The target is a DUF982 domain-containing protein from the Sinorhizobium/Ensifer group of bacteria, or possibly one domain of it. Its site spans helices and neighboring loops, with a mix of hydrophobic and charged side chains.

Target sequence: MYEIPWSKPVNINMLDGRCRTVVGPLDAMHCLQSEWPVRDGAYYGCAIRACNAALKRRKRPEDARAAFIAALREAFLTVVPMQEEGHGPRPLE

The binder is a nanobody, and it starts as: QVQLVESGGGLVQAGGSLRLSCAASRRLSSSYASAWFRQAPGKEREFVAKISGSGDKTTYGDSVKGRFTISRDNAEYLVYLQMDSLKPEDTAVYYCAAVDLSPPGYSRIPEVYWGQGTQVTVSS

Modelled complex:
Amino acid sequence: MYEIPWSKPVNINMLDGRCRTVVGPLDAMHCLQSEWPVRDGAYYGCAIRACNAALKRRKRPEDARAAFIAALREAFLTVVPMQEEGHGPRPLE
Amino acid sequence: QVQLVESGGGLVQAGGSLRLSCAASRRLSSSYASAWFRQAPGKEREFVAKISGSGDKTTYGDSVKGRFTISRDNAEYLVYLQMDSLKPEDTAVYYCAAVDLSPPGYSRIPEVYWGQGTQVTVSS
């Protein structure tokens, strides 16, 4: 099964502090299955199904990207954009 | 729109206990998941605990597992964090978060609401 790159990747601050760049539905499936903190949410399930459907050409890759971002927010993971998102960690001094 | 206000922070000696509360500006229905995060100076924001809207599923960060307990008062729509066996490493600003997970389909992105934080300082 081959990757179908999204036009814009998704940059994530994982709960362990790592920055993870997810480039498409195949990479997203690996992230959801191997790196997800909790696998019991409705959006988690939707993202798995949407990414799988996109890899099978039954769904647009960009719809899978949207489903992945919803699962990301369900897990309280932070998207790290090149521009003003404000979700990354900040010193509080 | 939901506003979250944390309370219960303060100064506590190592080994002590503290209970944080998160009050929402409106009732949080069972469709909301809630969580606590923390951020220490010079560090990235760290996941502490989360609880499902039903209250039956909880998850903890490895550094607090066994010492912290998240709970929820569904009747009053309050979220609590009981912190026991506190260590200096627990010193941080603690943030409450909530997200409405009503079943919107995968094309809809739920909005995450954040509080402004409460300071917890654990002295040695």

Residues are numbered sequentially along each chain, not by an antibody scheme. Every structure and binding effect described here is computed, not measured. Each step makes one or more swaps in the current lead, the best design so far, and is compared with it.

The first step changes arginine 108 to isoleucine and proline 110 to aspartate in the binder's CDR3 loop. The arginine grazes the target's Tyr43 and Ala70, while the proline packs against both. Predicted binding is essentially unchanged, so the starting design remains the lead. The binder shifts, with its isoleucine meeting the target's Val79 and its aspartate brushing Thr78. New contacts may simply offset the lost ones.

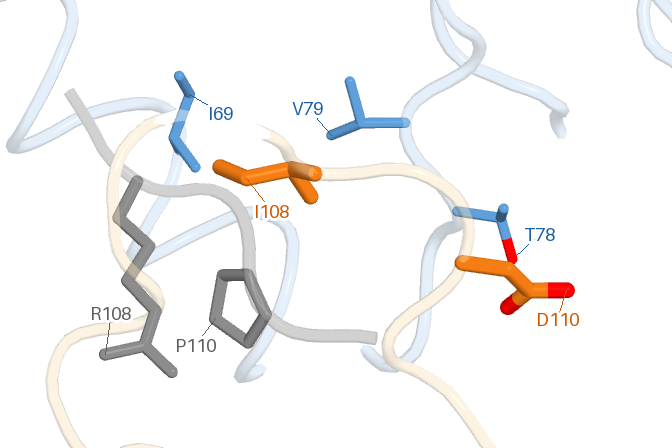
Arginine 108 to isoleucine and proline 110 to aspartate near the target's Ile69, Thr78 and Val79, with the old binder laid onto the new pose (old side chains gray, new ones orange, target residues blue). Throughout, dashed lines are the polar contacts of just the one model drawn; only those that persist from model to model count as bonds in the text.

Next come alanine 33 to isoleucine in CDR1 and lysine 50 to alanine in CDR2. The alanine sits against the target's Phe76, and the lysine lightly touches Val38, Glu74 and Ala75. The predicted effect is negative, and the pair is dropped. No reliable pose emerges. Isoleucine might crowd Phe76, or the lysine might be missed.

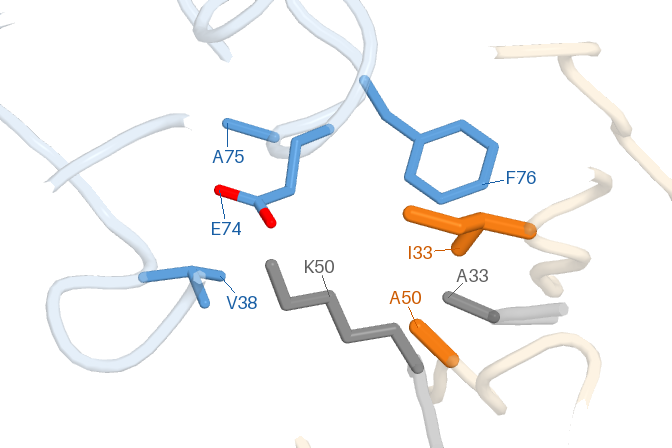
Alanine 33 to isoleucine and lysine 50 to alanine, with the target's Val38, Glu74, Ala75 and Phe76.

Another step takes lysine 50 to phenylalanine, along with proline 104 to leucine in CDR3, where the proline rests on the target's Tyr43. The variant scores about level with the lead and is set aside. In a shifted pose, the phenylalanine packs against the target's Val38, Glu74 and Phe76, while the leucine finds no lasting partner. One swap may be paying for the other.

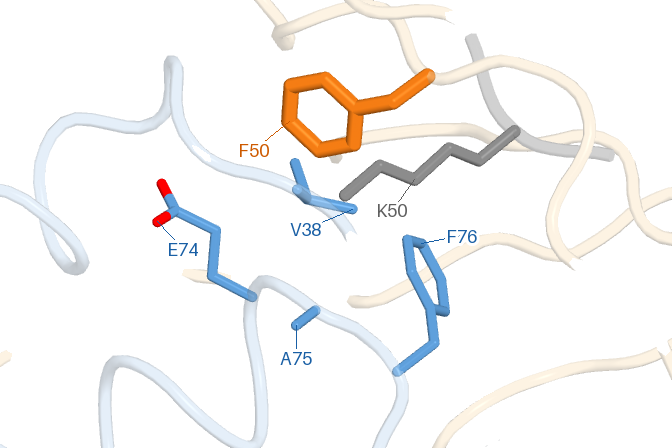
Lysine 50 to phenylalanine, with the target's Val38, Glu74, Ala75 and Phe76.

Tyrosine 106 to asparagine replaces a CDR3 ring that hydrogen-bonds to the target's Lys59 and leans on it and Ala67. Predicted affinity hardly moves, and the lead stays. The asparagine makes no steady contact, which suggests that the tyrosine's interactions are worth little.

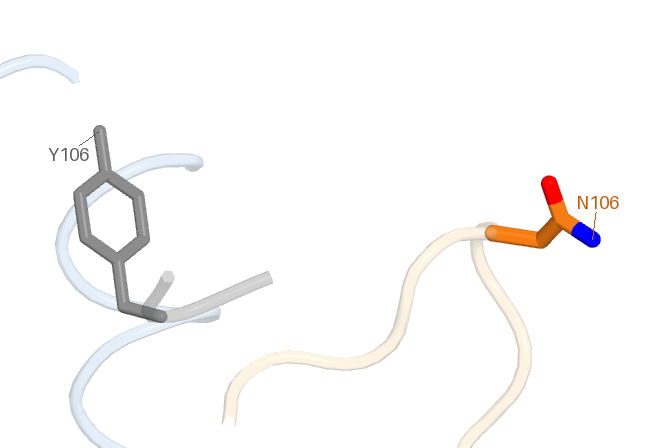
Tyrosine 106 to asparagine, with the old binder laid onto the new pose and no target residue close enough to draw.

Serine 102 to aspartate alters a CDR3 residue that only skims the target's Tyr43. Predicted binding is unchanged, and the swap is not kept. The aspartate has no consistent partner, so its charge probably has little to act on.

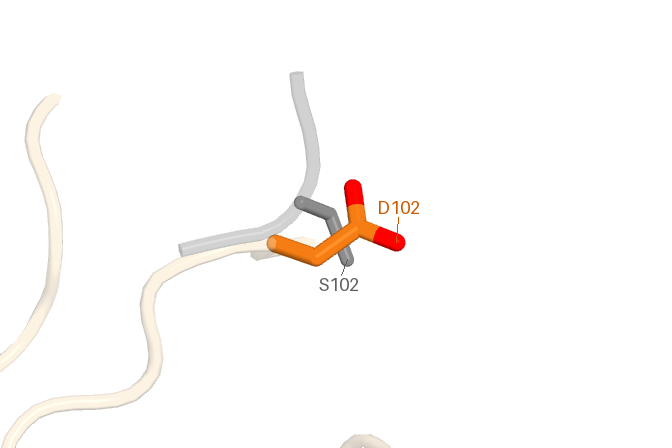
Serine 102 to aspartate, with no target residue close enough to draw.

In CDR2, threonine 59 to tyrosine enlarges a side chain that rests on the target's Val38. This is predicted to boost binding, and the variant becomes the current lead. The tyrosine still contacts Val38, and the binder's Ile109 now reaches the target's Ala66. A broader surface against the valine may help, though the contacts change too little to settle the reason.

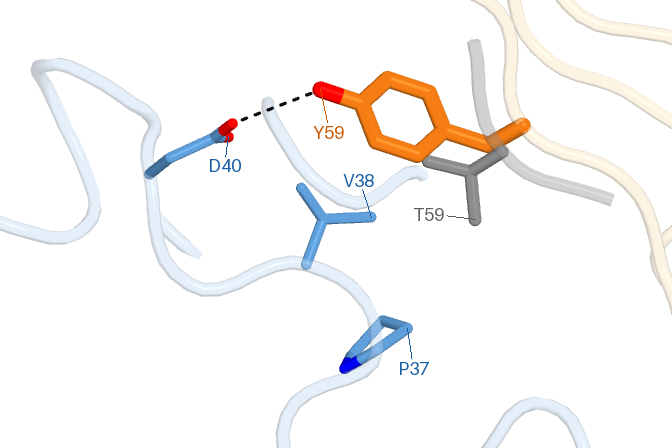
Threonine 59 to tyrosine, with the target's Pro37, Val38 and Asp40.

The following step pairs lysine 57 to glutamine in CDR2 with valine 112 to tyrosine in CDR3. In the current lead, the lysine forms a salt bridge with the target's Asp40, and the valine lies against Arg73 and Phe76. The predicted effect is neutral, and the lead holds. The glutamine only brushes Asp40, while the tyrosine keeps the valine's packing and hydrogen-bonds to the backbone of Arg73. That bond may compensate for the lost salt bridge.

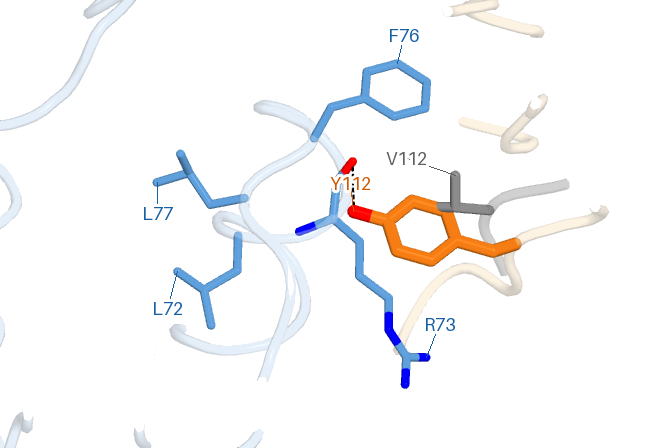
Valine 112 to tyrosine, with the target's Leu72, Arg73, Phe76 and Leu77.

Leucine 101 to isoleucine and proline 110 to valine both fall in CDR3. The leucine packs against the target's Tyr43 and Glu74, and the proline contacts Tyr43 and Ala70 while its backbone hydrogen-bonds to Arg73. Predicted affinity is much lower, and both swaps are discarded. The binder moves: the isoleucine meets the target's Arg73, the valine meets Arg73 and Val79, and neither holds Tyr43. The salt bridge to Asp40 also goes, and the binder's Glu44 comes close to the like-charged Asp16 of the target. Branching next to the backbone may fit this loop poorly, though neither swap can be blamed alone.

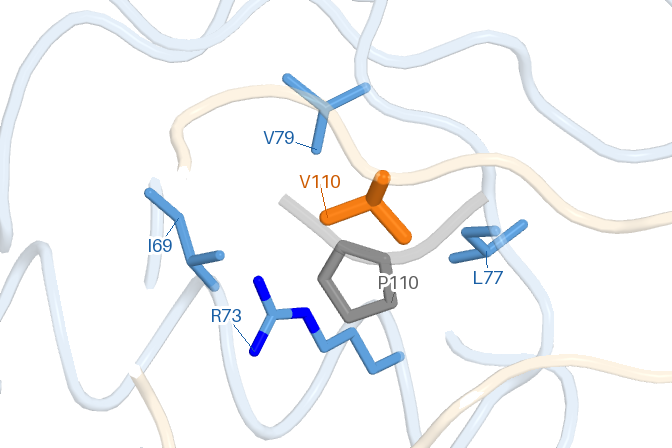
Proline 110 to valine near the target's Ile69, Arg73, Leu77 and Val79, with the old binder laid onto the new pose.

Valine 112 to serine shrinks the side chain lying against the target's Arg73 and Phe76. Predicted binding is reduced, so the valine stays. Serine keeps only a faint touch on Arg73, and is likely too small and polar to cover this surface.

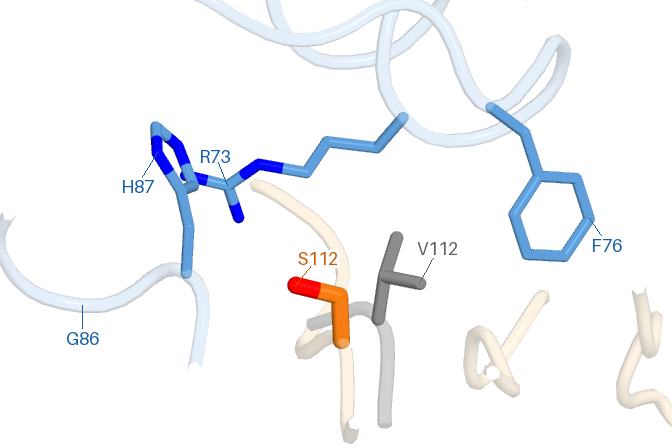
Valine 112 to serine, with the target's Arg73, Phe76, Gly86 and His87.

Lysine 57 to glutamine and valine 112 to tyrosine return, joined by tyrosine 106 to serine. The lysine pairs with the target's Asp40, the valine covers Arg73 and Phe76, and the old tyrosine by now has no steady contact. The combination scores above the current lead and replaces it. The serine hydrogen-bonds to the target's Tyr43, and the glutamine has no stable partner. The binder's Tyr112 keeps its packing and bonds to the backbone of the target's Leu72, Arg73 and Leu77. Since the other two swaps were neutral together, the serine appears to tip the balance in this setting, perhaps by letting CDR3 settle more closely.

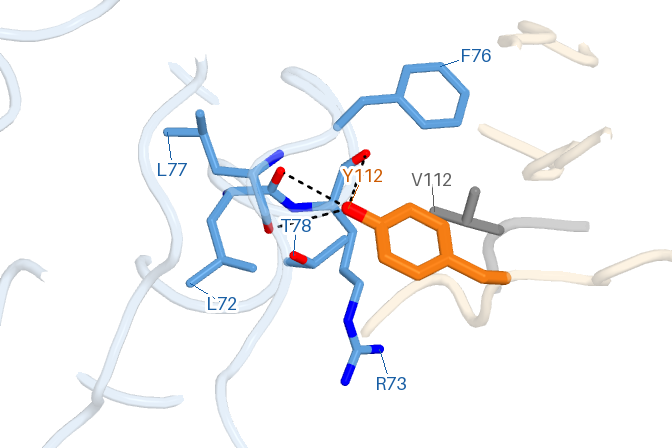
Valine 112 to tyrosine, with the target's Leu72, Arg73, Phe76, Leu77 and Thr78.

Leucine 101 to glycine removes the side chain pressed against the target's Tyr43 and Glu74. The predicted effect is strongly negative, and the leucine is retained. The variant has no dependable pose. Glycine gives up the packing and loosens the loop, and either could plausibly unseat the binder.

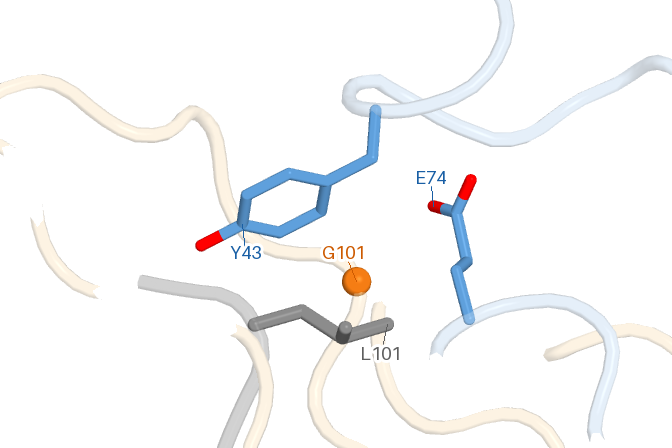
Leucine 101 to glycine, with the target's Tyr43 and Glu74.

Then come lysine 50 to tryptophan, serine 106 to leucine and tyrosine 112 to glutamate. The lysine now lies against the target's Phe76, the serine bonds to Tyr43, and the tyrosine covers Arg73 and Phe76 while bonding to the nearby backbone. Together they are predicted to diminish binding sharply, and none is kept. No convincing pose is found. A bulky tryptophan, a lost serine bond or a charge in place of the aromatic ring could each contribute.

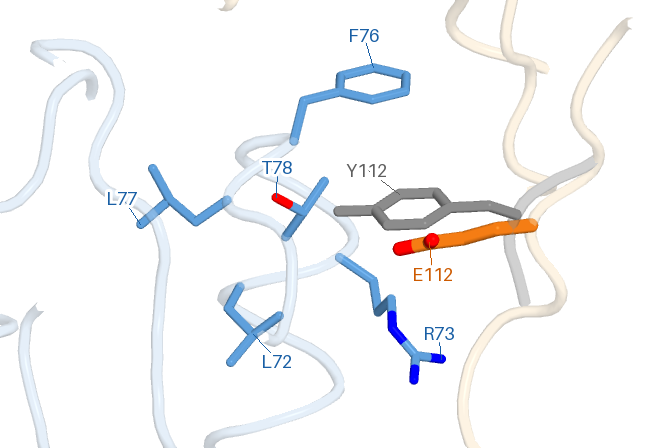
Tyrosine 112 to glutamate near the target's Leu72, Arg73, Phe76, Leu77 and Thr78, with the variant laid onto the earlier design's pose.

Tyrosine 59 to valine is tried with proline 103 to asparagine in CDR3. The tyrosine spreads over the target's Leu15, Pro37 and Val38, and the proline's backbone hydrogen-bonds to Tyr43. Predicted binding is improved, making this the current lead. The valine only grazes Leu15 and Val38, and the asparagine keeps the backbone bond. As the pose shifts, the binder's Pro104 packs against the target's Ala42 and Tyr43, and the binder's Lys50 bonds to the backbone of Glu74. The binder's Ser106 loses its bond to Tyr43. The gain may come from this reseating, which cannot be assigned to either swap.

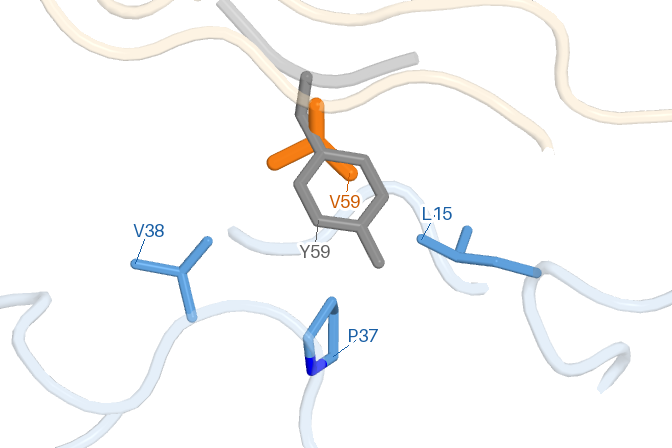
Tyrosine 59 to valine, with the target's Leu15, Pro37 and Val38.

Lysine 50 to tyrosine replaces the residue that bonds to the target's Glu74 backbone and lies against Phe76. The variant scores below the current lead and is dropped. The ring packs on Val38 and Phe76, but the backbone bond is gone and the pose moves. The binder's Ala33 loses the target's Phe76, and the binder's Gln57 loses a hydrogen bond it had made to Asp40. In this lead, a slender, flexible hydrogen-bond donor seems to fit better than a ring.

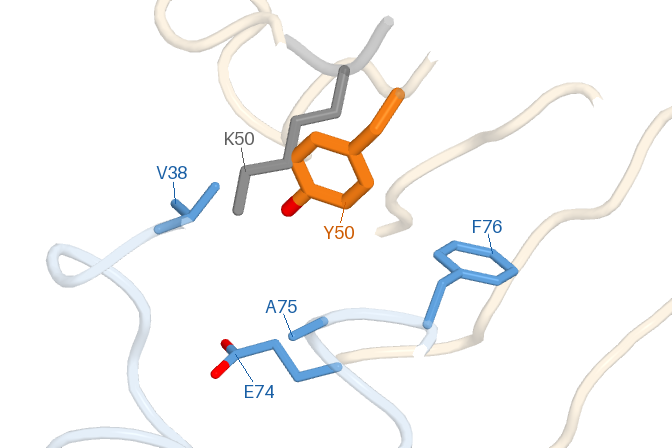
Lysine 50 to tyrosine, with the target's Val38, Glu74, Ala75 and Phe76.

Another step combines alanine 33 to tyrosine with two CDR3 swaps, alanine 97 to tyrosine and isoleucine 109 to valine. The first alanine packs against the target's Phe76, the second just brushes it, and the isoleucine spans Ala66, Ile69, Ala70 and Arg73. Predicted affinity is far lower, and the lead stands. No trustworthy pose remains. The added rings may fill the space Phe76 needs, though the shorter valine could also matter.

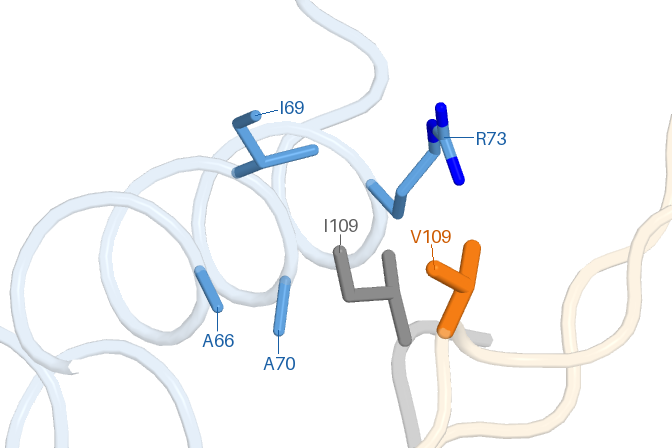
Isoleucine 109 to valine near the target's Ala66, Ile69, Ala70 and Arg73, with the variant laid onto the earlier design's pose.

Valine 59 to asparagine comes with isoleucine 109 to leucine. The valine lightly touches the target's Leu15 and Val38, and the isoleucine lies along the helix from Ala66 to Arg73. Predicted binding is greatly reduced, and the pair is rejected. The asparagine skims Leu15, Pro37 and Val38, while the leucine loses Ala66. The binder's Lys50 switches its backbone bond from the target's Glu74 to Ala75, and the binder's Tyr112 loses its bond to Leu72. A polar group may suit the hydrophobic patch poorly, but these modest changes do not fully explain so large a drop.

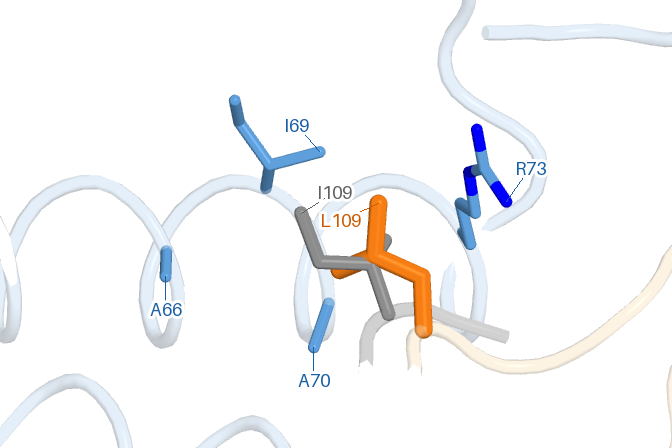
Isoleucine 109 to leucine, with the target's Ala66, Ile69, Ala70 and Arg73.

The best design overall carries lysine 57 to glutamine, threonine 59 to valine, proline 103 to asparagine, tyrosine 106 to serine and valine 112 to tyrosine. Its predicted binding is far better than the starting design's, and its modelled interface is confident.

Final sequence: QVQLVESGGGLVQAGGSLRLSCAASRRLSSSYASAWFRQAPGKEREFVAKISGSGDQTVYGDSVKGRFTISRDNAEYLVYLQMDSLKPEDTAVYYCAAVDLSNPGSSRIPEYYWGQGTQVTVSS

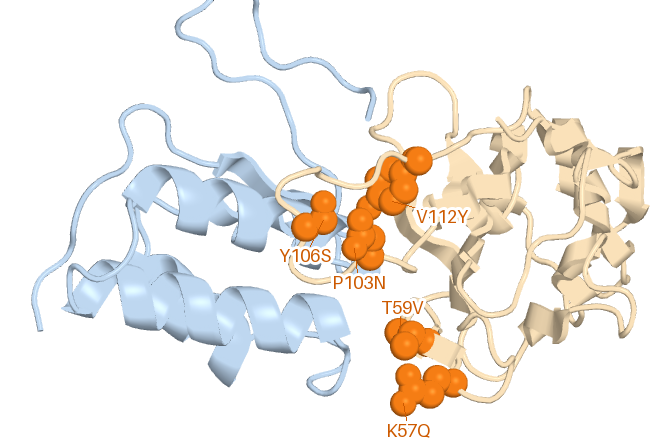
The final complex, with the target pale blue, the binder pale orange and the side chains that differ from the start as orange spheres.

Against this target, the predictions favor a binder that surrounds Phe76 without crowding it. The binder's Ala33, Ala35, Phe37, Lys50, Val99 and Tyr112 do this, with the lysine also bonding to the target's Glu74 backbone. Position 112 needs enough bulk to cover the target's Arg73 and Phe76, and tyrosine adds backbone hydrogen bonds.

The predictions also favor hydrophobic CDR3 side chains on the helices: the binder's Leu101, Pro104 and Pro110 around the target's Tyr43, and its Ile109 along Ala66 to Arg73. Of these, Leu101 has the clearest support, while the prolines could be replaced in some combinations. The binder's Glu111 adds a salt bridge to the target's Arg73, though it was never varied. Toward the edge, the favored design has a small serine at 106, a neutral glutamine at 57 bonding to the target's Asp40, and a hydrophobic residue at 59.

The clearest swaps to avoid, by these predictions, are glycine at 101, serine at 112 and tyrosine at 50. Larger residues at 33 and 97, replacements for Ile109 and asparagine at 59 are also suspect, though they fared badly only in combination with other swaps.